Mutational analysis of a minibinder against a Streptococcus gallolyticus DNA repair protein

The target was a DNA repair protein from Streptococcus gallolyticus.

Target sequence: MLDSKQLRKLKRSDLFELLVEQAKEIETLQERVNELEDKLQRREINLSEAGSIAEAALAISKVFDEAQAAANVYLNNVKRLAGASEEDSEKS

Starting binder sequence: SEEVEEFDEEELEDLFLEALIAQIELIRQFRRANRKGNPGPPVAALKALLKAIQNVHAFLLELVQELAAFEDDEDDNEELVEKYREFVERRQ

Co-folded model of the target and the binder:
Amino acid sequence: MLDSKQLRKLKRSDLFELLVEQAKEIETLQERVNELEDKLQRREINLSEAGSIAEAALAISKVFDEAQAAANVYLNNVKRLAGASEEDSEKS
Amino acid sequence: SEEVEEFDEEELEDLFLEALIAQIELIRQFRRANRKGNPGPPVAALKALLKAIQNVHAFLLELVQELAAFEDDEDDNEELVEKYREFVERRQ
Repeated sequence: MLDSKQLRKLKRSDLFELLVEQAKEIETLQERVNELEDKLQRREINLSEAGSIAEAALAISKVFDEAQAAANVYLNNVKRLAGASEEDSEKS
Repeated sequence: SEEVEEFDEEELEDLFLEALIAQIELIRQFRRANRKGNPGPPVAALKALLKAIQNVHAFLLELVQELAAFEDDEDDNEELVEKYREFVERRQ
């Protein structure tokens, strides 16, 4: 996958193409979820497993939260360093 | 009036990389949870995971659009946005 140096060499068009390919993959995942939901409606009578649902959701949420938090912390630190030295605080 | 956040291109690229790493992990988690031959986790967990993947994708798209502000050729940016929009709309 991409690392920081390879990312800096990519053009805007390359990033959009990457997101187009990702959108295709996400659509495949959506179709899979739709398929499983349909099957679940037909099998709803048979099963319930609430414990494993909770564990999977927590694991997923933690990975996303960690990535978001790291991005936010980095963003805030850079914003402080880049912007605080010259901003005119008296502006309305 | 909220300040418009002004990040240089390098900062946006770093943020994009962090978000992309998170996205790769989320997709990997989906694929692992959806492996053939297992009953797999409940559909609700896969739906939650897909929602997180979709949120990160939207965030990645926002970052690419912010990076477009540093592009030398504005015509290319408009064409790329239209190409992405056309692809997404085609998959309704």

Nothing was measured in a laboratory: all structures were predicted, and each outcome was judged computationally from the modelled interface.

1. The first mutant introduced L50K, L67F and E71L into the starting design, which served as the baseline. Binder Leu50, in helix 2, lay against target Leu29, Gln30 and Val33. Binder Leu67 and Glu71 both contacted target Arg12, with Leu67 adding a backbone hydrogen bond. Predicted binding was far weaker, and the mutant was discarded. It could not be placed reliably on the target. A lysine charge beside hydrophobic side chains was a plausible cause, although the three effects were not separated.

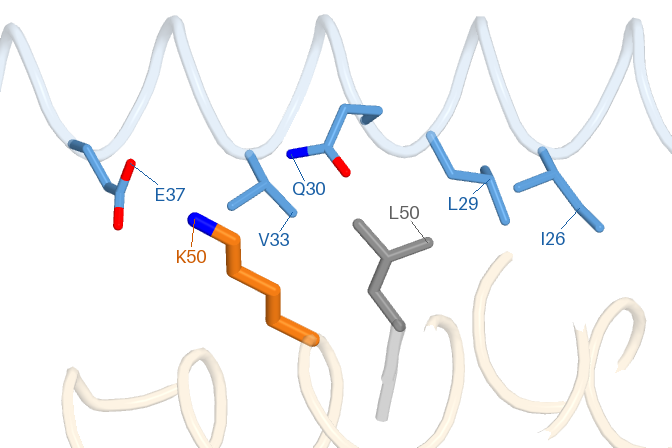
L50K overlaid on the earlier pose near target Leu29, Gln30 and Val33, with the old side chain gray, the new one orange and target residues blue. Each close-up shows one of several predicted models, with close polar atoms joined by dashes; only those that persist from model to model count as bonds in the text.

2. The next mutant combined D14W, H57I and V64D. Binder Asp14, in helix 1, formed a salt bridge with target Arg8. In helix 2, His57 contacted target Leu19, Ala23 and Ile26 and hydrogen-bonded to Gln22, while binder Val64 sat among target Leu15, Phe16 and Leu19. The mutant ranked far lower and was dropped. No dependable pose emerged. Burying aspartate in the hydrophobic site of Val64 was probably costly, but the other mutations may have contributed.

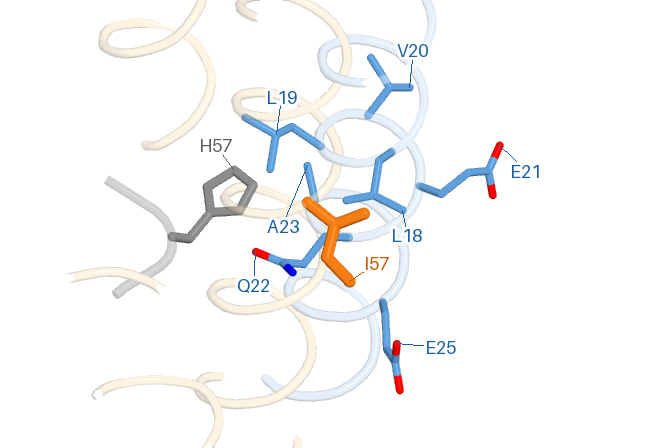
H57I overlaid on the earlier pose, with target residues including Leu19, Gln22 and Ala23.

3. L50Y alone replaced the leucine facing target Leu29, Gln30 and Val33. Predicted affinity decreased sharply, leaving the baseline unchanged. The binding geometry was again uncertain. The result suggested that this site suited a compact aliphatic side chain and could not readily accommodate a bulky ring with a polar hydroxyl.

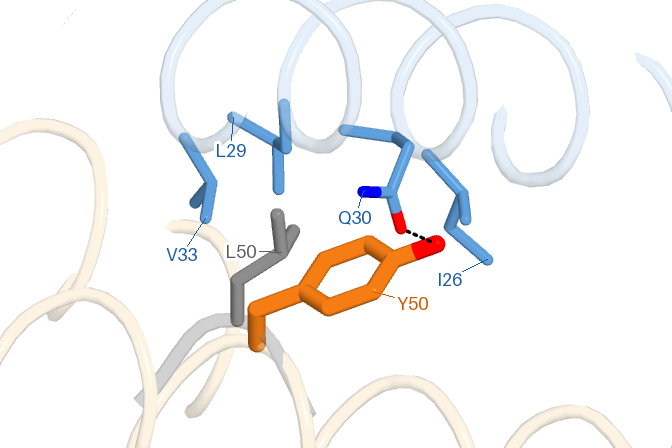
L50Y with target Ile26, Leu29, Gln30 and Val33.

4. L20M altered a helix 1 leucine that only grazed target Leu18 and Gln22. This mutant was a better predicted binder and became the baseline. Met20 made similarly faint contact with target Leu2, Leu19 and Gln22, and binder Leu61 gained packing against target Phe16. The flexible, unbranched methionine may have let the helices settle together, although its own contacts did little to explain the gain.

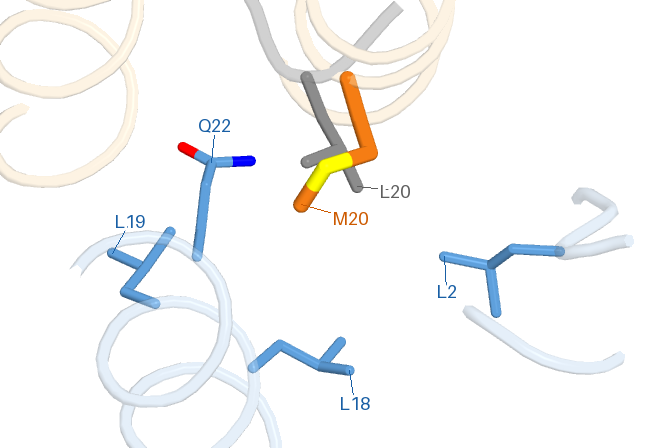
L20M with target Leu2, Leu18, Leu19 and Gln22.

5. R31K, H57Q and F87R changed one residue in each binder helix. Arg31 formed a salt bridge with target Glu25, His57 contacted target Leu19, Gln22, Ala23 and Ile26, and Phe87 rested on target Val20 and Lys24. Predicted affinity increased, and all three mutations were carried forward. In a shifted pose, Lys31 kept the salt bridge, while Gln57 touched only target Ile26, giving up the hydrogen bond to Gln22. Arg87 lay along target Ala23 and Lys24 and paired with Glu27, which may have outweighed repulsion from Lys24. Binder Phe16 also gained packing on target Phe16 and Leu19, but no single mutation could be credited.

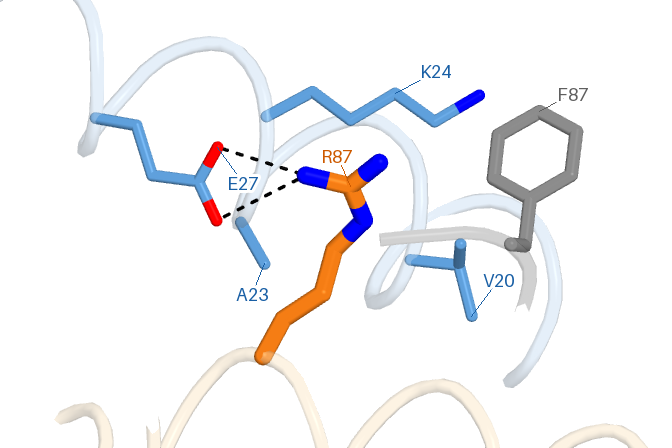
F87R with target Val20, Ala23, Lys24 and Glu27, the old binder superimposed on the new pose.

6. L17I, I24Q and G40P were introduced together. In helix 1, Leu17 contacted target Leu7, Arg8 and Leu15, and Ile24 brushed target Leu2, Leu7 and Gln22. Binder Gly40, in a loop, had no persistent partner. The mutant ranked higher and replaced the baseline. Ile17 kept the leucine's contacts and added target Ser4, while Gln24 lay against target Met1 and Leu2 and hydrogen-bonded to the Leu2 backbone. Pro40 made no lasting contact, but neighboring Pro41 now reached target Leu36. Anchoring the target's N-terminus and stiffening the binder loop were both possible explanations.

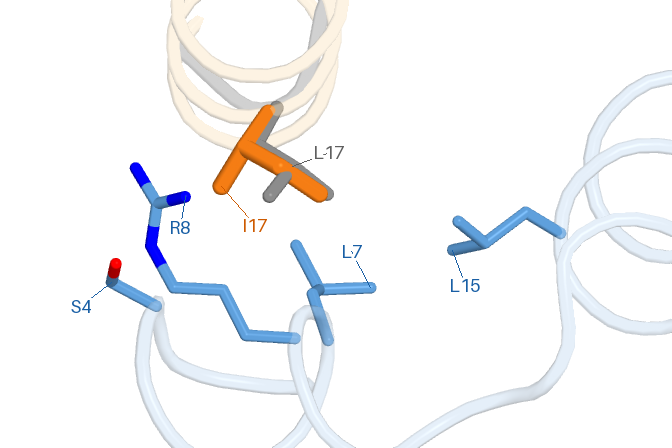
L17I with target Ser4, Leu7, Arg8 and Leu15.

7. This mutant carried E3F, N34D and I53M. Binder Glu3 lay outside the interface, Asn34 hydrogen-bonded to target Arg32, and binder Ile53 contacted target Ile26. Predicted binding was essentially unchanged, so the baseline was retained. Phe3 found no partner, Asp34 formed a salt bridge with target Arg32, and Met53 reached target Leu29 as well as Ile26. Trading one polar interaction for another, and one nonaromatic hydrophobe for another, may have offered little net benefit.

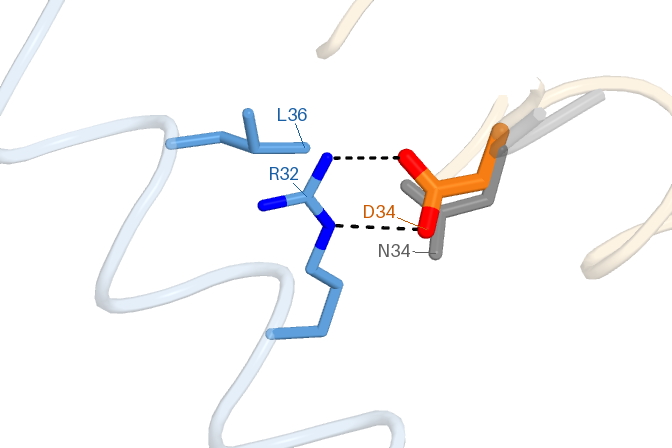
N34D with target Arg32 and Leu36.

8. N38S changed a binder loop residue that had no stable contact with the target. The mutant ranked level with the baseline and was not adopted. Ser38 also stayed clear of the target, which probably made this exchange of small polar residues inconsequential.

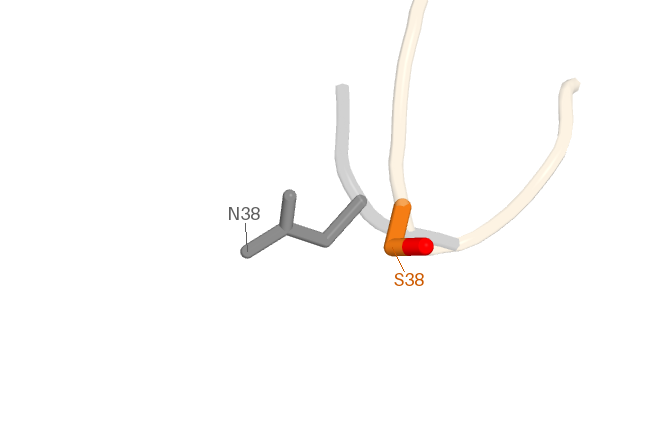
N38S, with no target residue near enough to be shown.

9. I21V shortened a helix 1 side chain lying against target Ser4 and Leu7. Predicted affinity held steady, and the baseline stood. Val21 kept the contact with Ser4 but lost Leu7, suggesting that the extra reach of isoleucine contributed little.

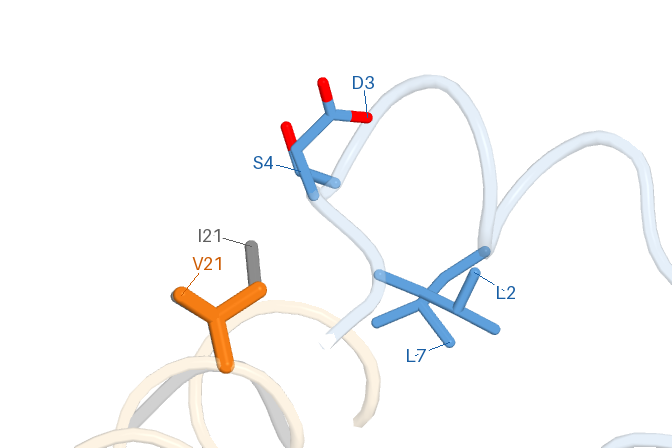
I21V with target Leu2, Asp3, Ser4 and Leu7.

10. Q23L was combined with D75E and Q92N. Binder Gln23, in helix 1, touched target Gln22, whereas binder loop residues Asp75 and Gln92 had no regular partners. The mutant was neither a better nor a poorer predicted binder and was set aside. Leu23 contacted target Ile26 instead, and both loop positions remained free. Binder Met20 gained target Leu15, while binder Ile27 and Leu60 lost some packing, so gains and losses may have cancelled.

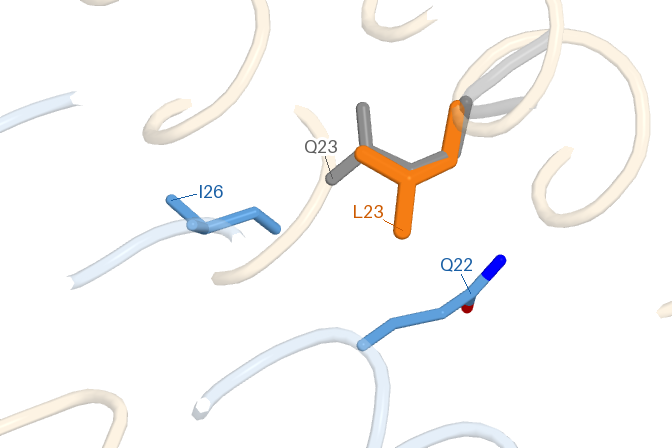
Q23L with target Gln22 and Ile26.

11. Q29A, L61A and N77A placed an alanine in each binder helix. Gln29 and Leu61 made no sustained target contact in this baseline, while Asn77, in helix 3, rested on target Ser13 and Phe16. The combination was predicted to impair binding severely and was rejected. The pose moved, Ala77 lost both contacts, and Ala29 and Ala61 only skimmed target Val63 and Leu19, respectively. Binder Ile17, Gln23 and Ile27 also lost contacts. Trimming three side chains may have removed support for both the helical bundle and the interface.

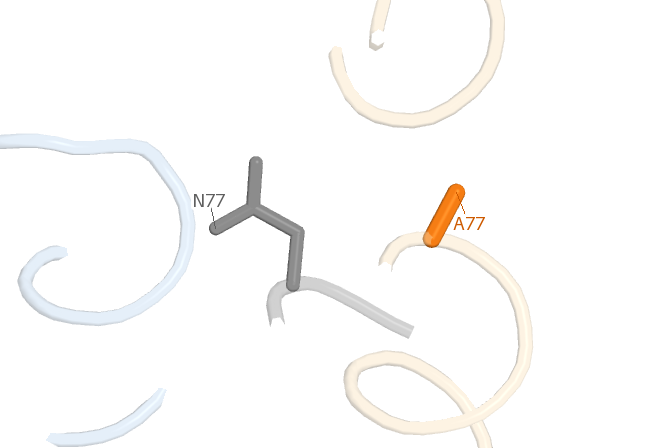
N77A, with no target residue within drawing distance.

12. N77S changed only the asparagine that contacted target Ser13 and Phe16. There was no appreciable change in predicted affinity, and the baseline was kept. Ser77 still touched target Phe16. Asparagine itself therefore appeared dispensable, and the preceding result could have reflected complete loss of contact here, the other two alanines, or both.

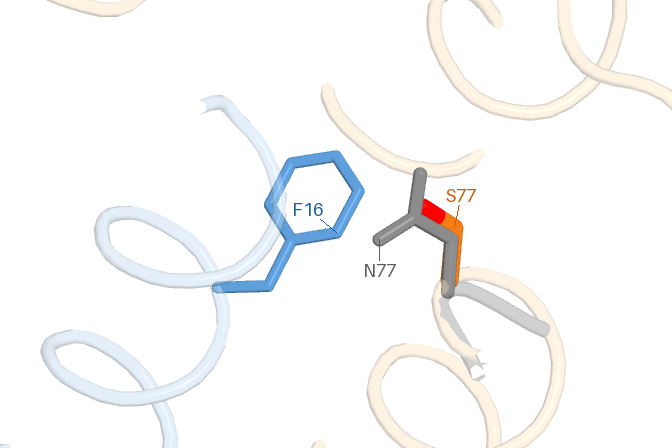
N77S with target Phe16.

13. I53F put an aromatic ring in helix 2, where isoleucine had contacted target Ile26. The mutant was a much poorer predicted binder and was not retained. Phe53 reached target Ile26 and Leu29, but the binder shifted, and its Phe16, Ile17 and Ile27 lost target Leu19, Leu15 and Leu29, respectively. Methionine had reached the same two residues in mutant 7 without a net penalty, so the rigid bulk of the ring probably disturbed the fit.

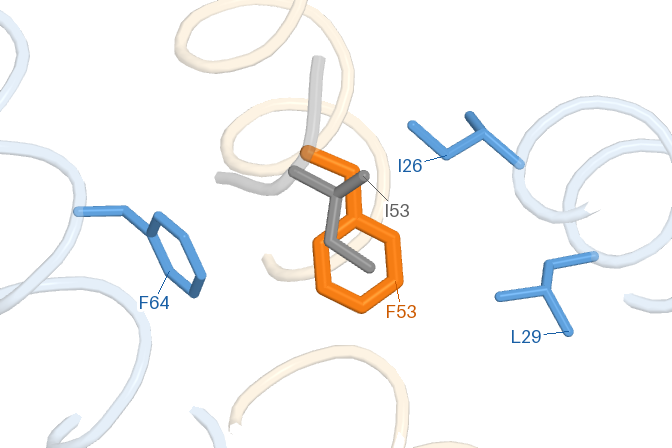
I53F with target Ile26, Leu29 and Phe64.

14. The next mutations were E9L, L26I and Q54S. In helix 1, Glu9 formed a salt bridge with target Arg12, and binder Leu26 had no consistent target contact. Gln54, in helix 2, hydrogen-bonded to target Gln30. Predicted binding was much weaker, and the baseline remained. Neither Leu9 nor Ser54 engaged the target. In the altered pose, binder Ile26 met target Ile60, and binder Lys47 lost its packing on target Val33 and Glu37. The two lost polar interactions may have helped align the helices, although an effect of L26I could not be excluded.

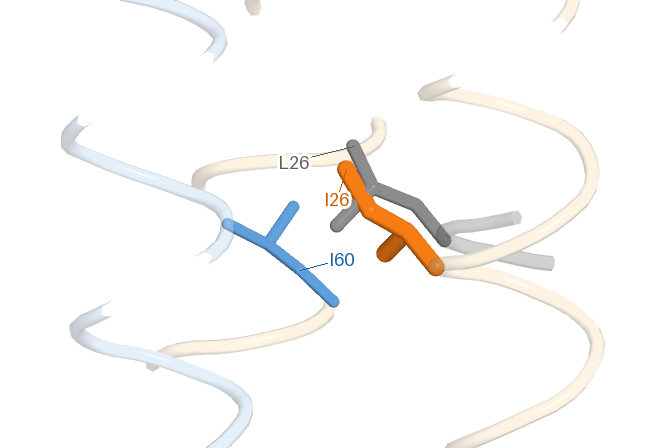
Binder mutation L26I with target Ile60.

15. I17R, K31N and R87M were tested together. Binder Ile17 contacted target Ser4, Leu7, Arg8 and Leu15, while binder Lys31 and Arg87 formed salt bridges with target Glu25 and Glu27, respectively. The mutant ranked lower and was discarded. With the pose displaced, Arg17 hydrogen-bonded to the backbone of target Leu7, Arg8 and Leu10. Asn31 scarcely reached the target, and Met87 kept only the packing on target Ala23 and Lys24. Both salt bridges disappeared, as did that between binder Asp14 and target Arg8, and the new hydrogen bonds apparently did not compensate.

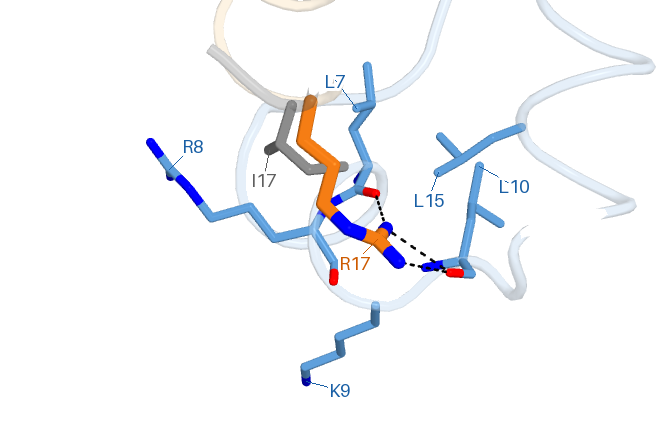
I17R with target Leu7, Arg8, Lys9, Leu10 and Leu15.

16. R28L replaced a helix 1 arginine that lay against target Met1. Predicted binding stayed about the same, and the mutation was not kept. Leu28 made only glancing contact with Met1, implying that this peripheral interaction mattered little.

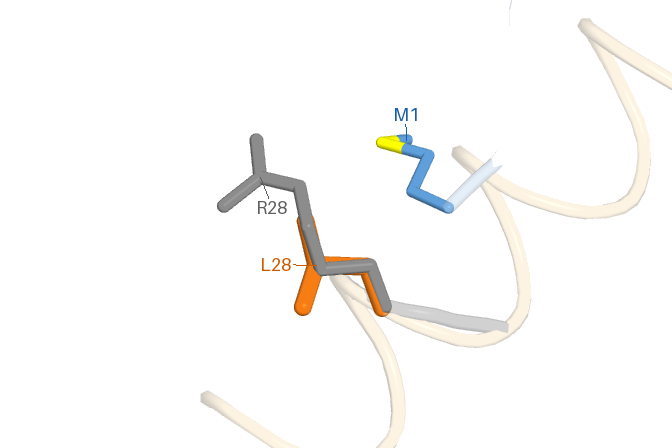
R28L with target Met1.

17. F16L, I21V and E71G were combined. Binder Phe16 contacted target Leu15, Phe16 and Leu19, binder Ile21 touched target Ser4 and Leu7, and binder Glu71 formed a salt bridge with target Arg12. The mutant ranked alongside the baseline and did not replace it. The pose shifted, leaving Leu16 in loose contact with the same patch, Val21 against target Asp3 and Ser4, and Gly71 without a partner. The reduced contacts did not explain the neutral result, though the remaining interface may have been sufficient.

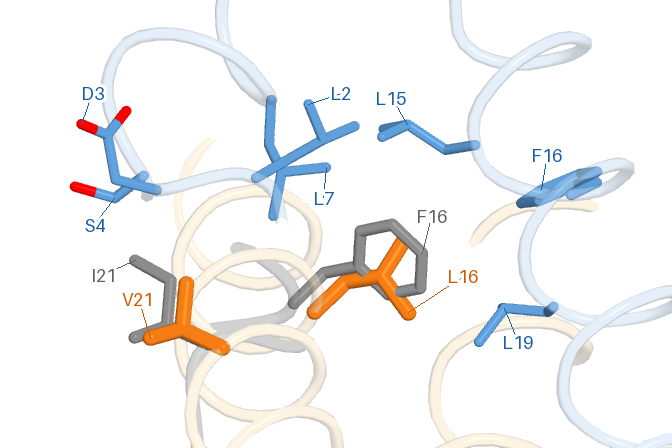
I21V and F16L with target Leu2, Asp3, Ser4, Leu7, Leu15, Phe16 and Leu19.

The best design overall was mutant 6, which carried L17I, L20M, I24Q, R31K, G40P, H57Q and F87R. It ranked far higher than the starting design, and its interface was predicted with confidence.

Final binder sequence: SEEVEEFDEEELEDLFIEAMIAQQELIRQFKRANRKGNPPPPVAALKALLKAIQNVQAFLLELVQELAAFEDDEDDNEELVEKYRERVERRQ

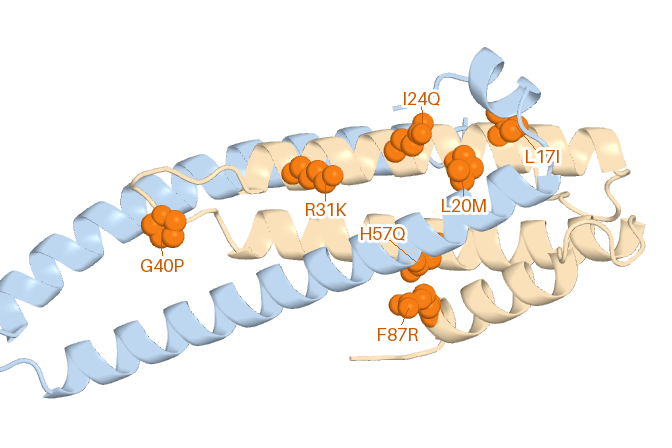
The final complex, with the target pale blue, the binder pale orange and side chains that differ from the start as orange spheres.

The predictions favored a binder that covered the target's hydrophobic stripe with closely fitting nonpolar side chains: Leu50 against target Val33, Ile53 against target Ile26, Val64 against target Phe16 and Leu19, and Ile17 and Met20 around target Leu7, Leu15 and Leu19. Only methionine at position 20 was isolated as an improvement. The predictions disfavored the aromatic replacements at positions 50 and 53, as well as combinations that put a charge at 17, 50 or 64.

Around this stripe, the favored design matched target charges, with acidic residues at binder positions 9 and 14 facing Arg12 and Arg8, and basic residues at 31 and 87 facing Glu25 and Glu27. Glutamines at 24 and 54 supplied hydrogen bonds to the target's Leu2 backbone and Gln30. The evidence for these polar pairs came from combined mutations, but it argued against removing several at once, and truncating positions 29, 61 and 77 together was likewise disfavored. Binder positions 21, 28, 38 and 77 each accepted a single substitution with little change in predicted binding.